# Mutations in a minibinder designed against dUTP diphosphatase

The target was dUTP diphosphatase from *Faecalibaculum rodentium*.

Target sequence: MILDKEEFTSKWSHMLDVQENLDKQIRQEYGITYTDMYNRNYYSYALMYLLGELSHELKAYWPWHEKTVEPVDMMKVKDKFIDCLQIILSWQNATWERVVETNYGLYQPVIKAWNAYRRDESTTVPMAARYVNGIPKWCGFSYVEPPVGAIIRLMNGLGFNIEEVYNAYVTKNRINHERQDNGY

Starting binder sequence: MTEEEVKALTAVVRSITDPLMDLRDKYQGDDPFDVSPEDDAIHDAVQGVINAIEVPHYGIIAEYGDQKEAE

The two are predicted to dock like this:
Amino acid sequence: MILDKEEFTSKWSHMLDVQENLDKQIRQEYGITYTDMYNRNYYSYALMYLLGELSHELKAYWPWHEKTVEPVDMMKVKDKFIDCLQIILSWQNATWERVVETNYGLYQPVIKAWNAYRRDESTTVPMAARYVNGIPKWCGFSYVEPPVGAIIRLMNGLGFNIEEVYNAYVTKNRINHERQDNGY
Amino acid sequence: MTEEEVKALTAVVRSITDPLMDLRDKYQGDDPFDVSPEDDAIHDAVQGVINAIEVPHYGIIAEYGDQKEAE
């Protein structure tokens, strides 16, 4: 249990660092400021769009969707979930904990993520699909607060564990990070 | 603002919003389409208070982040 906490928090912290390194390069390259993103409500609108794509892959945007047409492709679902996760990580890095303090031990966004993860709220894929459509309602879509708990509850409900999510995230962002480092 | 001033402001804000977030979460159900109207009303009212505090705070943080990156 203690080892599981340390493993989770280490993986989440590493994903936050990977995402911030990429986001910082993009901000500098394109001249995008924190104030620009705040004034646009960027994080909440970007997440809303990506949740729509995830809902589409889950076939969850209508209560009696066409169940006999195509089965859910869980590889595409995982890919779209990683896109949602990227926004959550960027959003956490734009909160006061990262912006004010760059490194202070038990980083509060990591602790918040751990507390959400340790709740075992397992569910089925159809119930996870209902949950993804309800995230805007339940989270209130605060324009200043990343819905970390909601996204982790969705992760658990889709049956994705932290290890596979971490590996998929790092792999996807390794390619993007290498491109930025090589000057393109 | 100085780093010390932003840290002091943030400490006060979080001392207010952290308990409010705990209260809000107690009234969040498991199924977003089958919730008690009474619980839902409390959840939404608490979220409204959180937002009213965090919007101006987040604006200050964004300006500080820009200042910090310009240095």
């Amino acid at each position: 249990m203690i080892l599981d906490k340390e493993e989770f928090t280490s993986k989440w912290s590493h994903m936050l660092d990977v995402q911030e390194n990429l986001d910082k390069q993009i901000r500098q390259e394109y001249g995008i400021t924190y104030t620009d993103m705040y004034n646009r409500n960027y994080y909440s609108y970007a997440l809303m769009y990506l949740l729509g794509e995830l809902s589409h892959e889950l076939k969850a945007y209508w209560p009696w969707h066409e169940k006999t047409v195509e089965p859910v492709d869980m590889m595409k679902v995982k890919d779209k979930f990683i896109d949602c996760l990227q926004i959550i990580l960027s959003w956490q890095n734009a909160t006061w904990e990262r912006v004010v303090e760059t490194n202070y031990g038990l980083y509060q966004p990591v602790i918040k993520a751990w507390n959400a993860y340790r709740r075992d709220e397992s569910t089925t894929v159809p119930m996870a699909a209902r949950y993804v459509n309800g995230i805007p309602k339940w989270c209130g879509f605060s324009y200043v607060e990343p819905p970390v708990g909601a996204i982790i509850r969705l992760m658990n409900g889709l049956g994705f564990n932290i290890e596979e999510v971490y590996n998929a995230y790092v792999t996807k962002n390794r390619i993007n990070h290498e491109r930025q480092d090589n000057g393109y | 603002m100085t780093e010390e001033e932003v840290k002091a402001l943030t400490a006060v804000v979080r001392s207010i919003t952290d308990p409010l977030m705990d209260l809000r979460d107690k009234y969040q159900g498991d199924d977003p389409f089958d919730v008690s109207p009474e619980d839902d009303a409390i959840h939404d009212a608490v979220q409204g208070v959180i937002n009213a505090i965090e919007v101006p705070h987040y604006g200050i943080i964004a300006e500080y982040g820009d200042q910090k990156e310009a240095e």

All structures and changes in binding described here were computed, and none was measured.

## Helix contacts around target W96 and Y38

Round 1 introduced R14->Q/V35->D/E54->W into the starting binder, the initial template, and was predicted to bind worse. In helix 1, Q14 lay against target W96 as the arginine had, while loop position 35 stayed marginal. In helix 2, W54 kept the contact with target V144 and removed a negative charge near target E145. It also reached target W96, which binder H57 no longer touched, so the large ring may have displaced a useful neighbor.

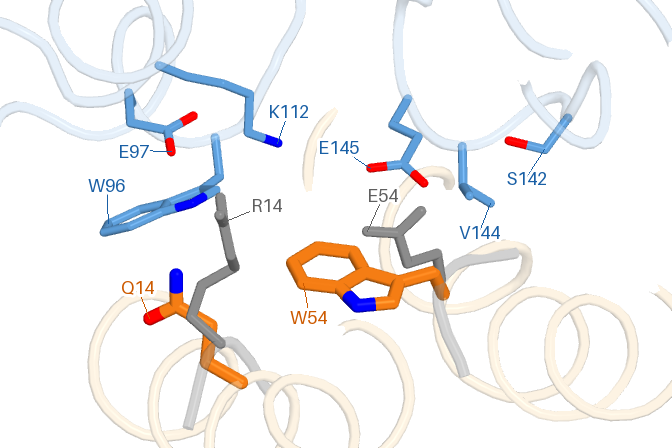
R14->Q and E54->W, with old side chains in gray, new ones in orange, and target residues including W96, V144 and E145 in blue. Throughout, dashed lines are the polar contacts of just the one model drawn; the discussion ignores those that don't recur across predictions.

In round 2, E3->K/Y58->L/E69->Y came out behind in the prediction. L58 still met target Y38 and T95 but exchanged V144 for R40. K3 formed a salt bridge with target E101, and Y69 gave up one with target R27 while gaining hydrogen bonds to E101 and the V99 backbone. Losses elsewhere may have outweighed the gains: binder R14 and H57 left target W96, and the V55 backbone lost its hydrogen bond to target Y38.

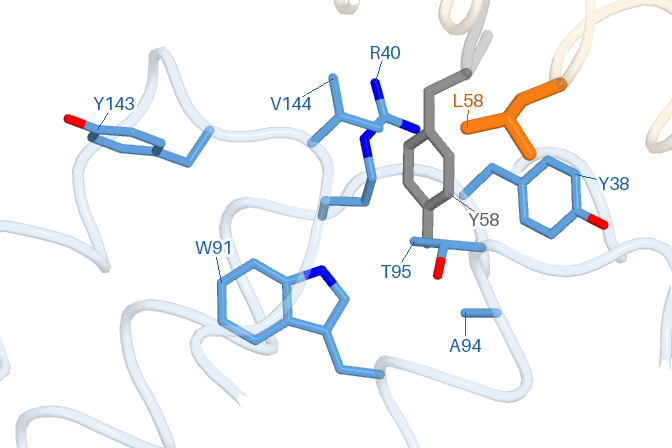
Y58->L beside target Y38, R40, T95 and V144.

## The binder loop and the far end of helix 2

Round 3, D31->E/G59->Y/A62->F, was expected to reduce affinity. In the template, D31 paired with target R130, G59 grazed target Y38, and A62 fitted against target Y34 and Y38. The variant could not be placed reliably, so crowding by the new rings was only a plausible explanation.

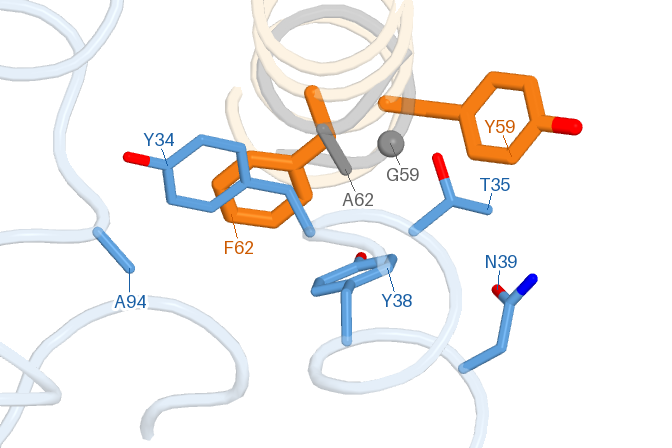
A62->F and G59->Y with target Y34, T35 and Y38.

Y58->F/E63->Q/D66->N, in round 4, was also predicted to bind worse and gave no dependable binding geometry. It removed the hydroxyl of Y58 and neutralized both the peripheral E63 and the closely engaged D66. That aspartate had hydrogen-bonded to the backbone of target Y34 and T35 and to the T35 side chain, a role an uncharged amide might fill less well.

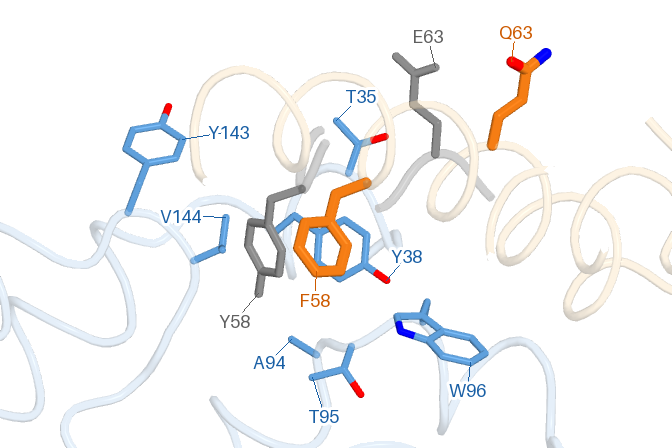
Y58->F and E63->Q with target T35, Y38, T95 and V144.

The prediction for round 5 put F33->R/E63->P/E69->A behind the template. Its position on the target was uncertain, but each mutation had a possible cost. Arginine put a positive charge where F33 had rested on target R130, proline could distort helix 2, and alanine could not keep the salt bridge to target R27.

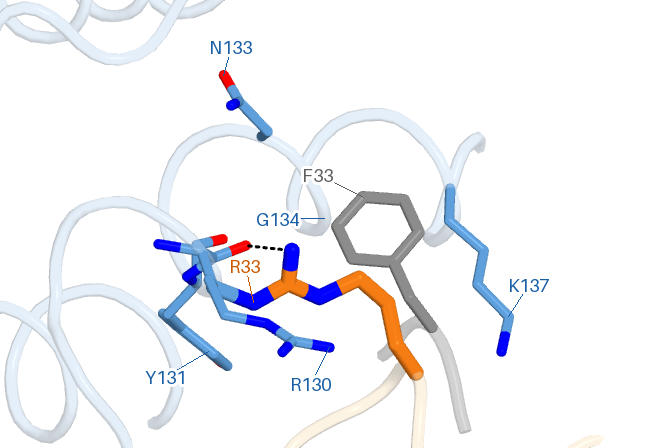
F33->R near target R130, N133 and K137.

Round 6 combined D40->S/A62->V/D66->P and was predicted to bind far worse. No trustworthy complex emerged. Serine removed the charge that had paired with target K137, and valine brought a branched side chain to the site against target Y34 and Y38. Proline lacked the hydrogen-bonding carboxylate of D66 and may also have disrupted the helix.

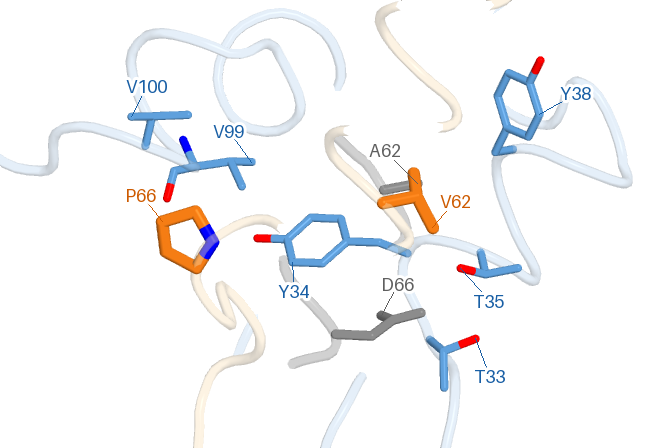
D66->P and A62->V, overlaid on the template's pose, with target T33, Y34, T35 and Y38.

## Contacts along helix 2 and around target R130

In round 7, P32->L/Q47->Y/Y58->H was expected to reduce affinity. L32 retained the proline's contacts with target Y131 and W138 but not G134, and H58 kept target Y38 and V144 but not T95. Y47 reached target F141. This gain apparently did not offset the losses, which included the salt bridge between binder D30 and target R153.

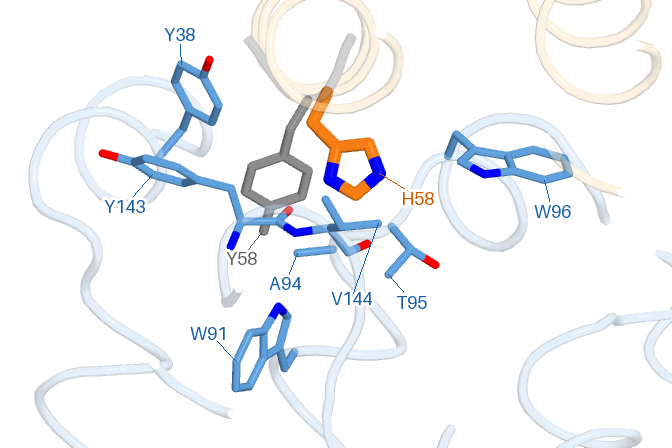
Y58->H among target Y38, T95 and V144.

Round 8, F33->L/H57->F/I61->F, came out behind in the prediction. L33 stayed on target R130 and traded N133 for G134. F57 largely withdrew from target W96, whereas F61 held that residue and moved from V99 to V100. Binder H43 gained a hydrogen bond to target Y143, but K68 lost its bond to the target V99 backbone, suggesting that the larger rings altered how helix 2 sat.

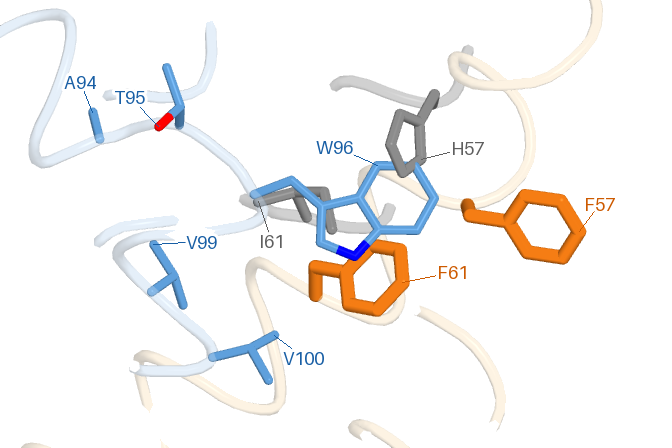
I61->F and H57->F with target W96, V99 and V100.

With R14->W/A62->Q/D66->S, round 9 was expected to reduce affinity greatly. The new contacts could not be modelled with confidence, including any between W14 and target W96. As in round 6, A62 was enlarged and D66 replaced together, which pointed to the patch around target Y34 without isolating either mutation.

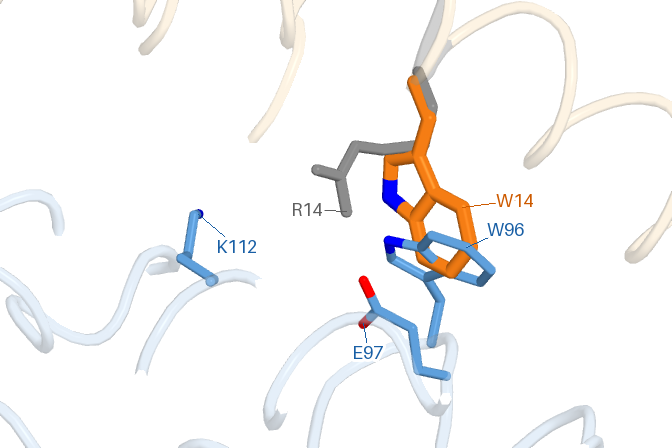
R14->W, superimposed on the template's pose, with target W96, E97 and K112.

Round 10 tested M21->F/D31->E/N51->Y, which was predicted to bind worse. F21 remained against target E145, and Y51 gained contact with target Y143. E31 kept the negative charge yet lost the salt bridge to target R130, so side-chain length may matter in this loop. Binder F33 also left R130, and the links from D30 to target R153 and from K68 to target V99 disappeared.

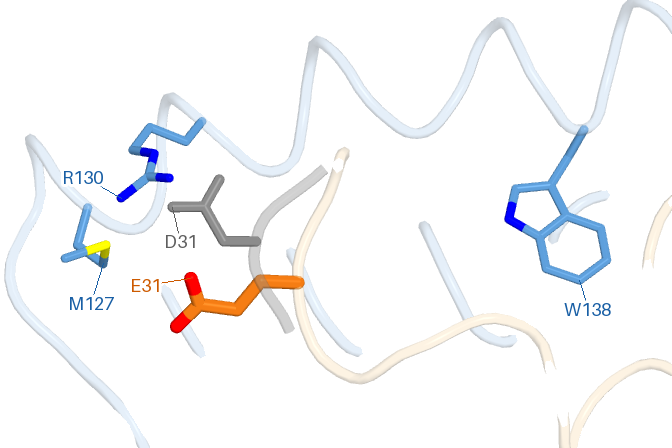
D31->E with target M127, R130 and W138.

## The surface spanning target Y34, Y38 and V144

Round 11 tested F33->Y/Y58->N/G65->A, which came out ahead in the prediction and became the template. Y33 stayed against target R130 and added a hydrogen bond to N133. The smaller N58 gave up target T95 but kept Y38 and hydrogen-bonded to the V144 backbone. A65 set a methyl group against target Y34 and V99, which glycine had scarcely reached, and alanine also generally stabilizes helices. Binder Q47 gained contact with target Y143. Any of these changes could have contributed.

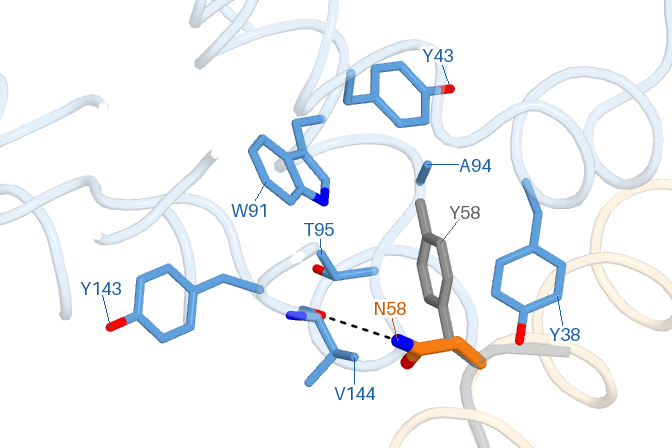
Y58->N with target Y38, T95, Y143 and V144.

In round 12, M21->V/A62->H/K68->N was predicted to bind far worse than the new template. H62 touched target Y34 and Y38 and hydrogen-bonded to the A94 backbone. However, V21 hardly reached target E145, N68 lost the bond to target V99, and the recently gained hydrogen bonds of binder Y33 and N58 vanished. Accommodating histidine may have disturbed the fit elsewhere.

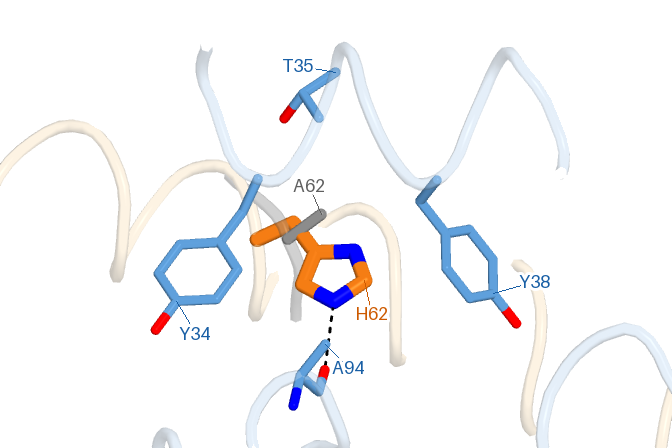
A62->H beside target Y34, Y38 and A94.

D25->E/E54->L/V55->T, in round 13, was expected to enhance affinity and was carried forward as the template. The contacts did not explain the gain: position 25 had no stable partner, 54 still lay on target V144, and the backbone at 55 still bonded to target Y38. Leucine may simply have suited the nonpolar valine better than glutamate did.

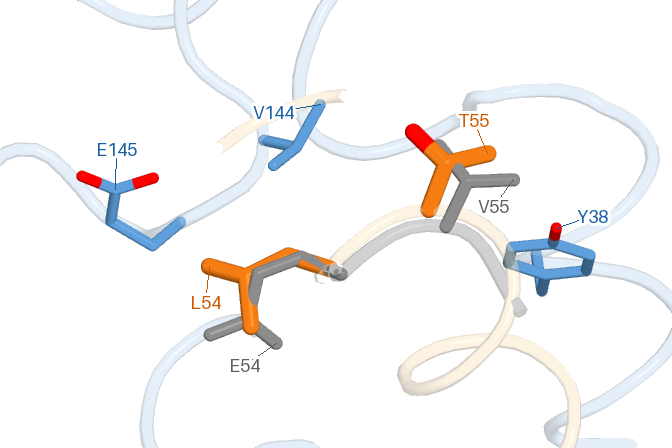
V55->T and E54->L with target Y38, V144 and E145.

Round 14, K7->N/T55->W/Y64->W, came out behind in the prediction. W55 kept the backbone bond to target Y38, added a side-chain hydrogen bond to it, and spread over Y143 and V144. W64 covered target V99 and V100 as tyrosine had. N7 drew away from target V100 and binder K68 lost its bond to V99, losses that perhaps outweighed the broader contact at 55.

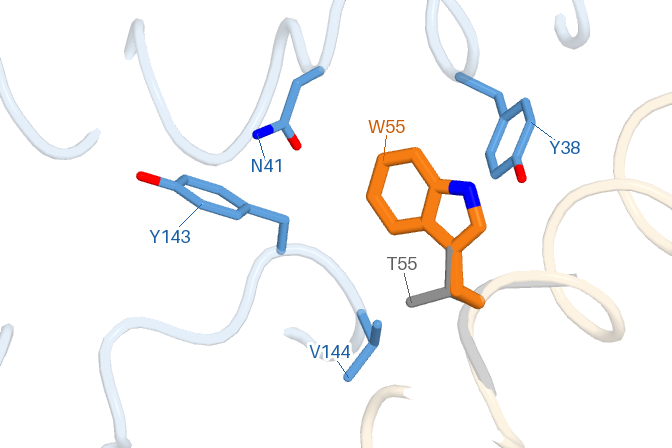
T55->W among target Y38, N41, Y143 and V144.

## Contacts at target W96, K137 and T35

In round 15, R14->E/D40->R/E71->Q left predicted affinity about unchanged. E14 stayed on target W96 and hydrogen-bonded to it, but approached the like-charged E97. R40 lost the salt bridge to target K137, and position 71 remained unengaged. Either the effects cancelled or these charges mattered little.

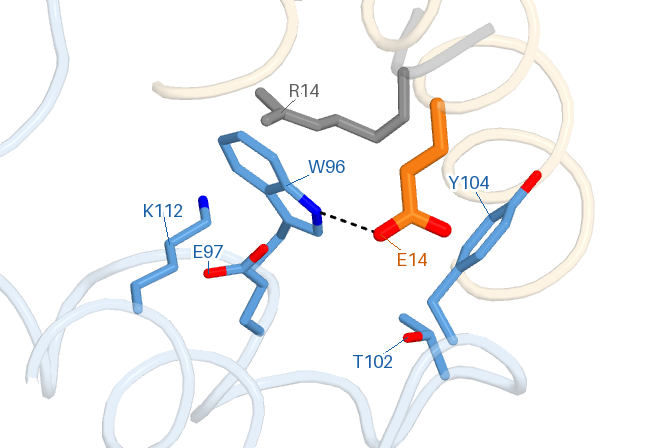
R14->E near target W96, E97 and K112.

Round 16, E25->Q/Y33->W/D40->S, was predicted to bind about as well as the template, which was again retained. W33 hydrogen-bonded to the backbone of target R130 and extended across N133, G134 and K137, while Q25 and S40 had no lasting partners. The tolerance of D40->S here suggested that the large decline in round 6 owed more to positions 62 and 66.

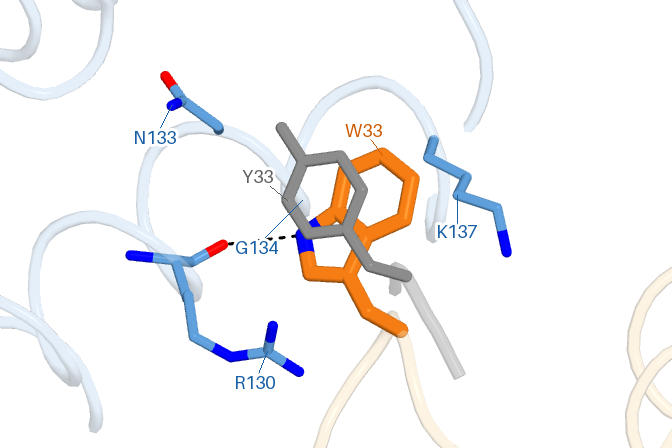
Y33->W with target R130, N133, G134 and K137.

D44->E/I61->V/D66->T, in round 17, was expected to reduce affinity. Position 44 stayed clear of the target, and V61 still met target W96 and V99 with a smaller side chain. T66 preserved the aspartate's hydrogen bonds, but both it and binder A62 ceased to pack against target Y34. Those hydrogen bonds alone therefore seemed insufficient.

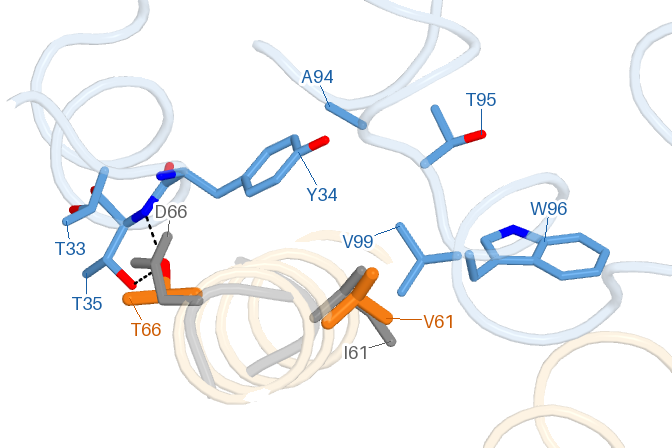
D66->T and I61->V with target Y34, T35, W96 and V99.

## The whole interface

The best design came from round 13. It carried D25->E/F33->Y/E54->L/V55->T/Y58->N/G65->A and was predicted to bind far better than the starting binder, with a confidently modelled interface.

Final binder sequence: MTEEEVKALTAVVRSITDPLMDLREKYQGDDPYDVSPEDDAIHDAVQGVINAILTPHNGIIAEYADQKEAE

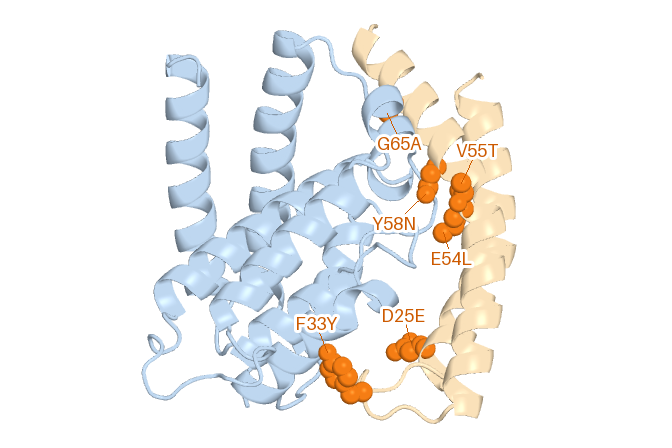
The final complex, with the target in pale blue, the binder in pale orange, and side chains that differ from the start as orange spheres.

Because mutations were always tested in groups, preferences at single positions were inferences. Helix 2 carried most of the interface. There the predictions favored alanine at 62 and 65 against target Y34, aspartate at 66 for the target Y34 and T35 backbone, and isoleucine at 61 against target W96 and V99. Near target Y38 and V144, they favored an aliphatic L54 with compact, polar T55 and N58. The bond from binder K68 to target V99 also appeared worth preserving.

In the binder loop, the predictions favored an aromatic residue at 33 on target R130, P32 against target W138, and aspartates at 30 and 31 for target R153 and R130, respectively. The charges at binder positions 14 and 40 appeared more negotiable.

The predictions argued most consistently against enlarging A62 or replacing D66. They also disfavored variants with proline in helix 2, glutamate at 31, or new bulky rings along helix 2, even when those rings added contacts.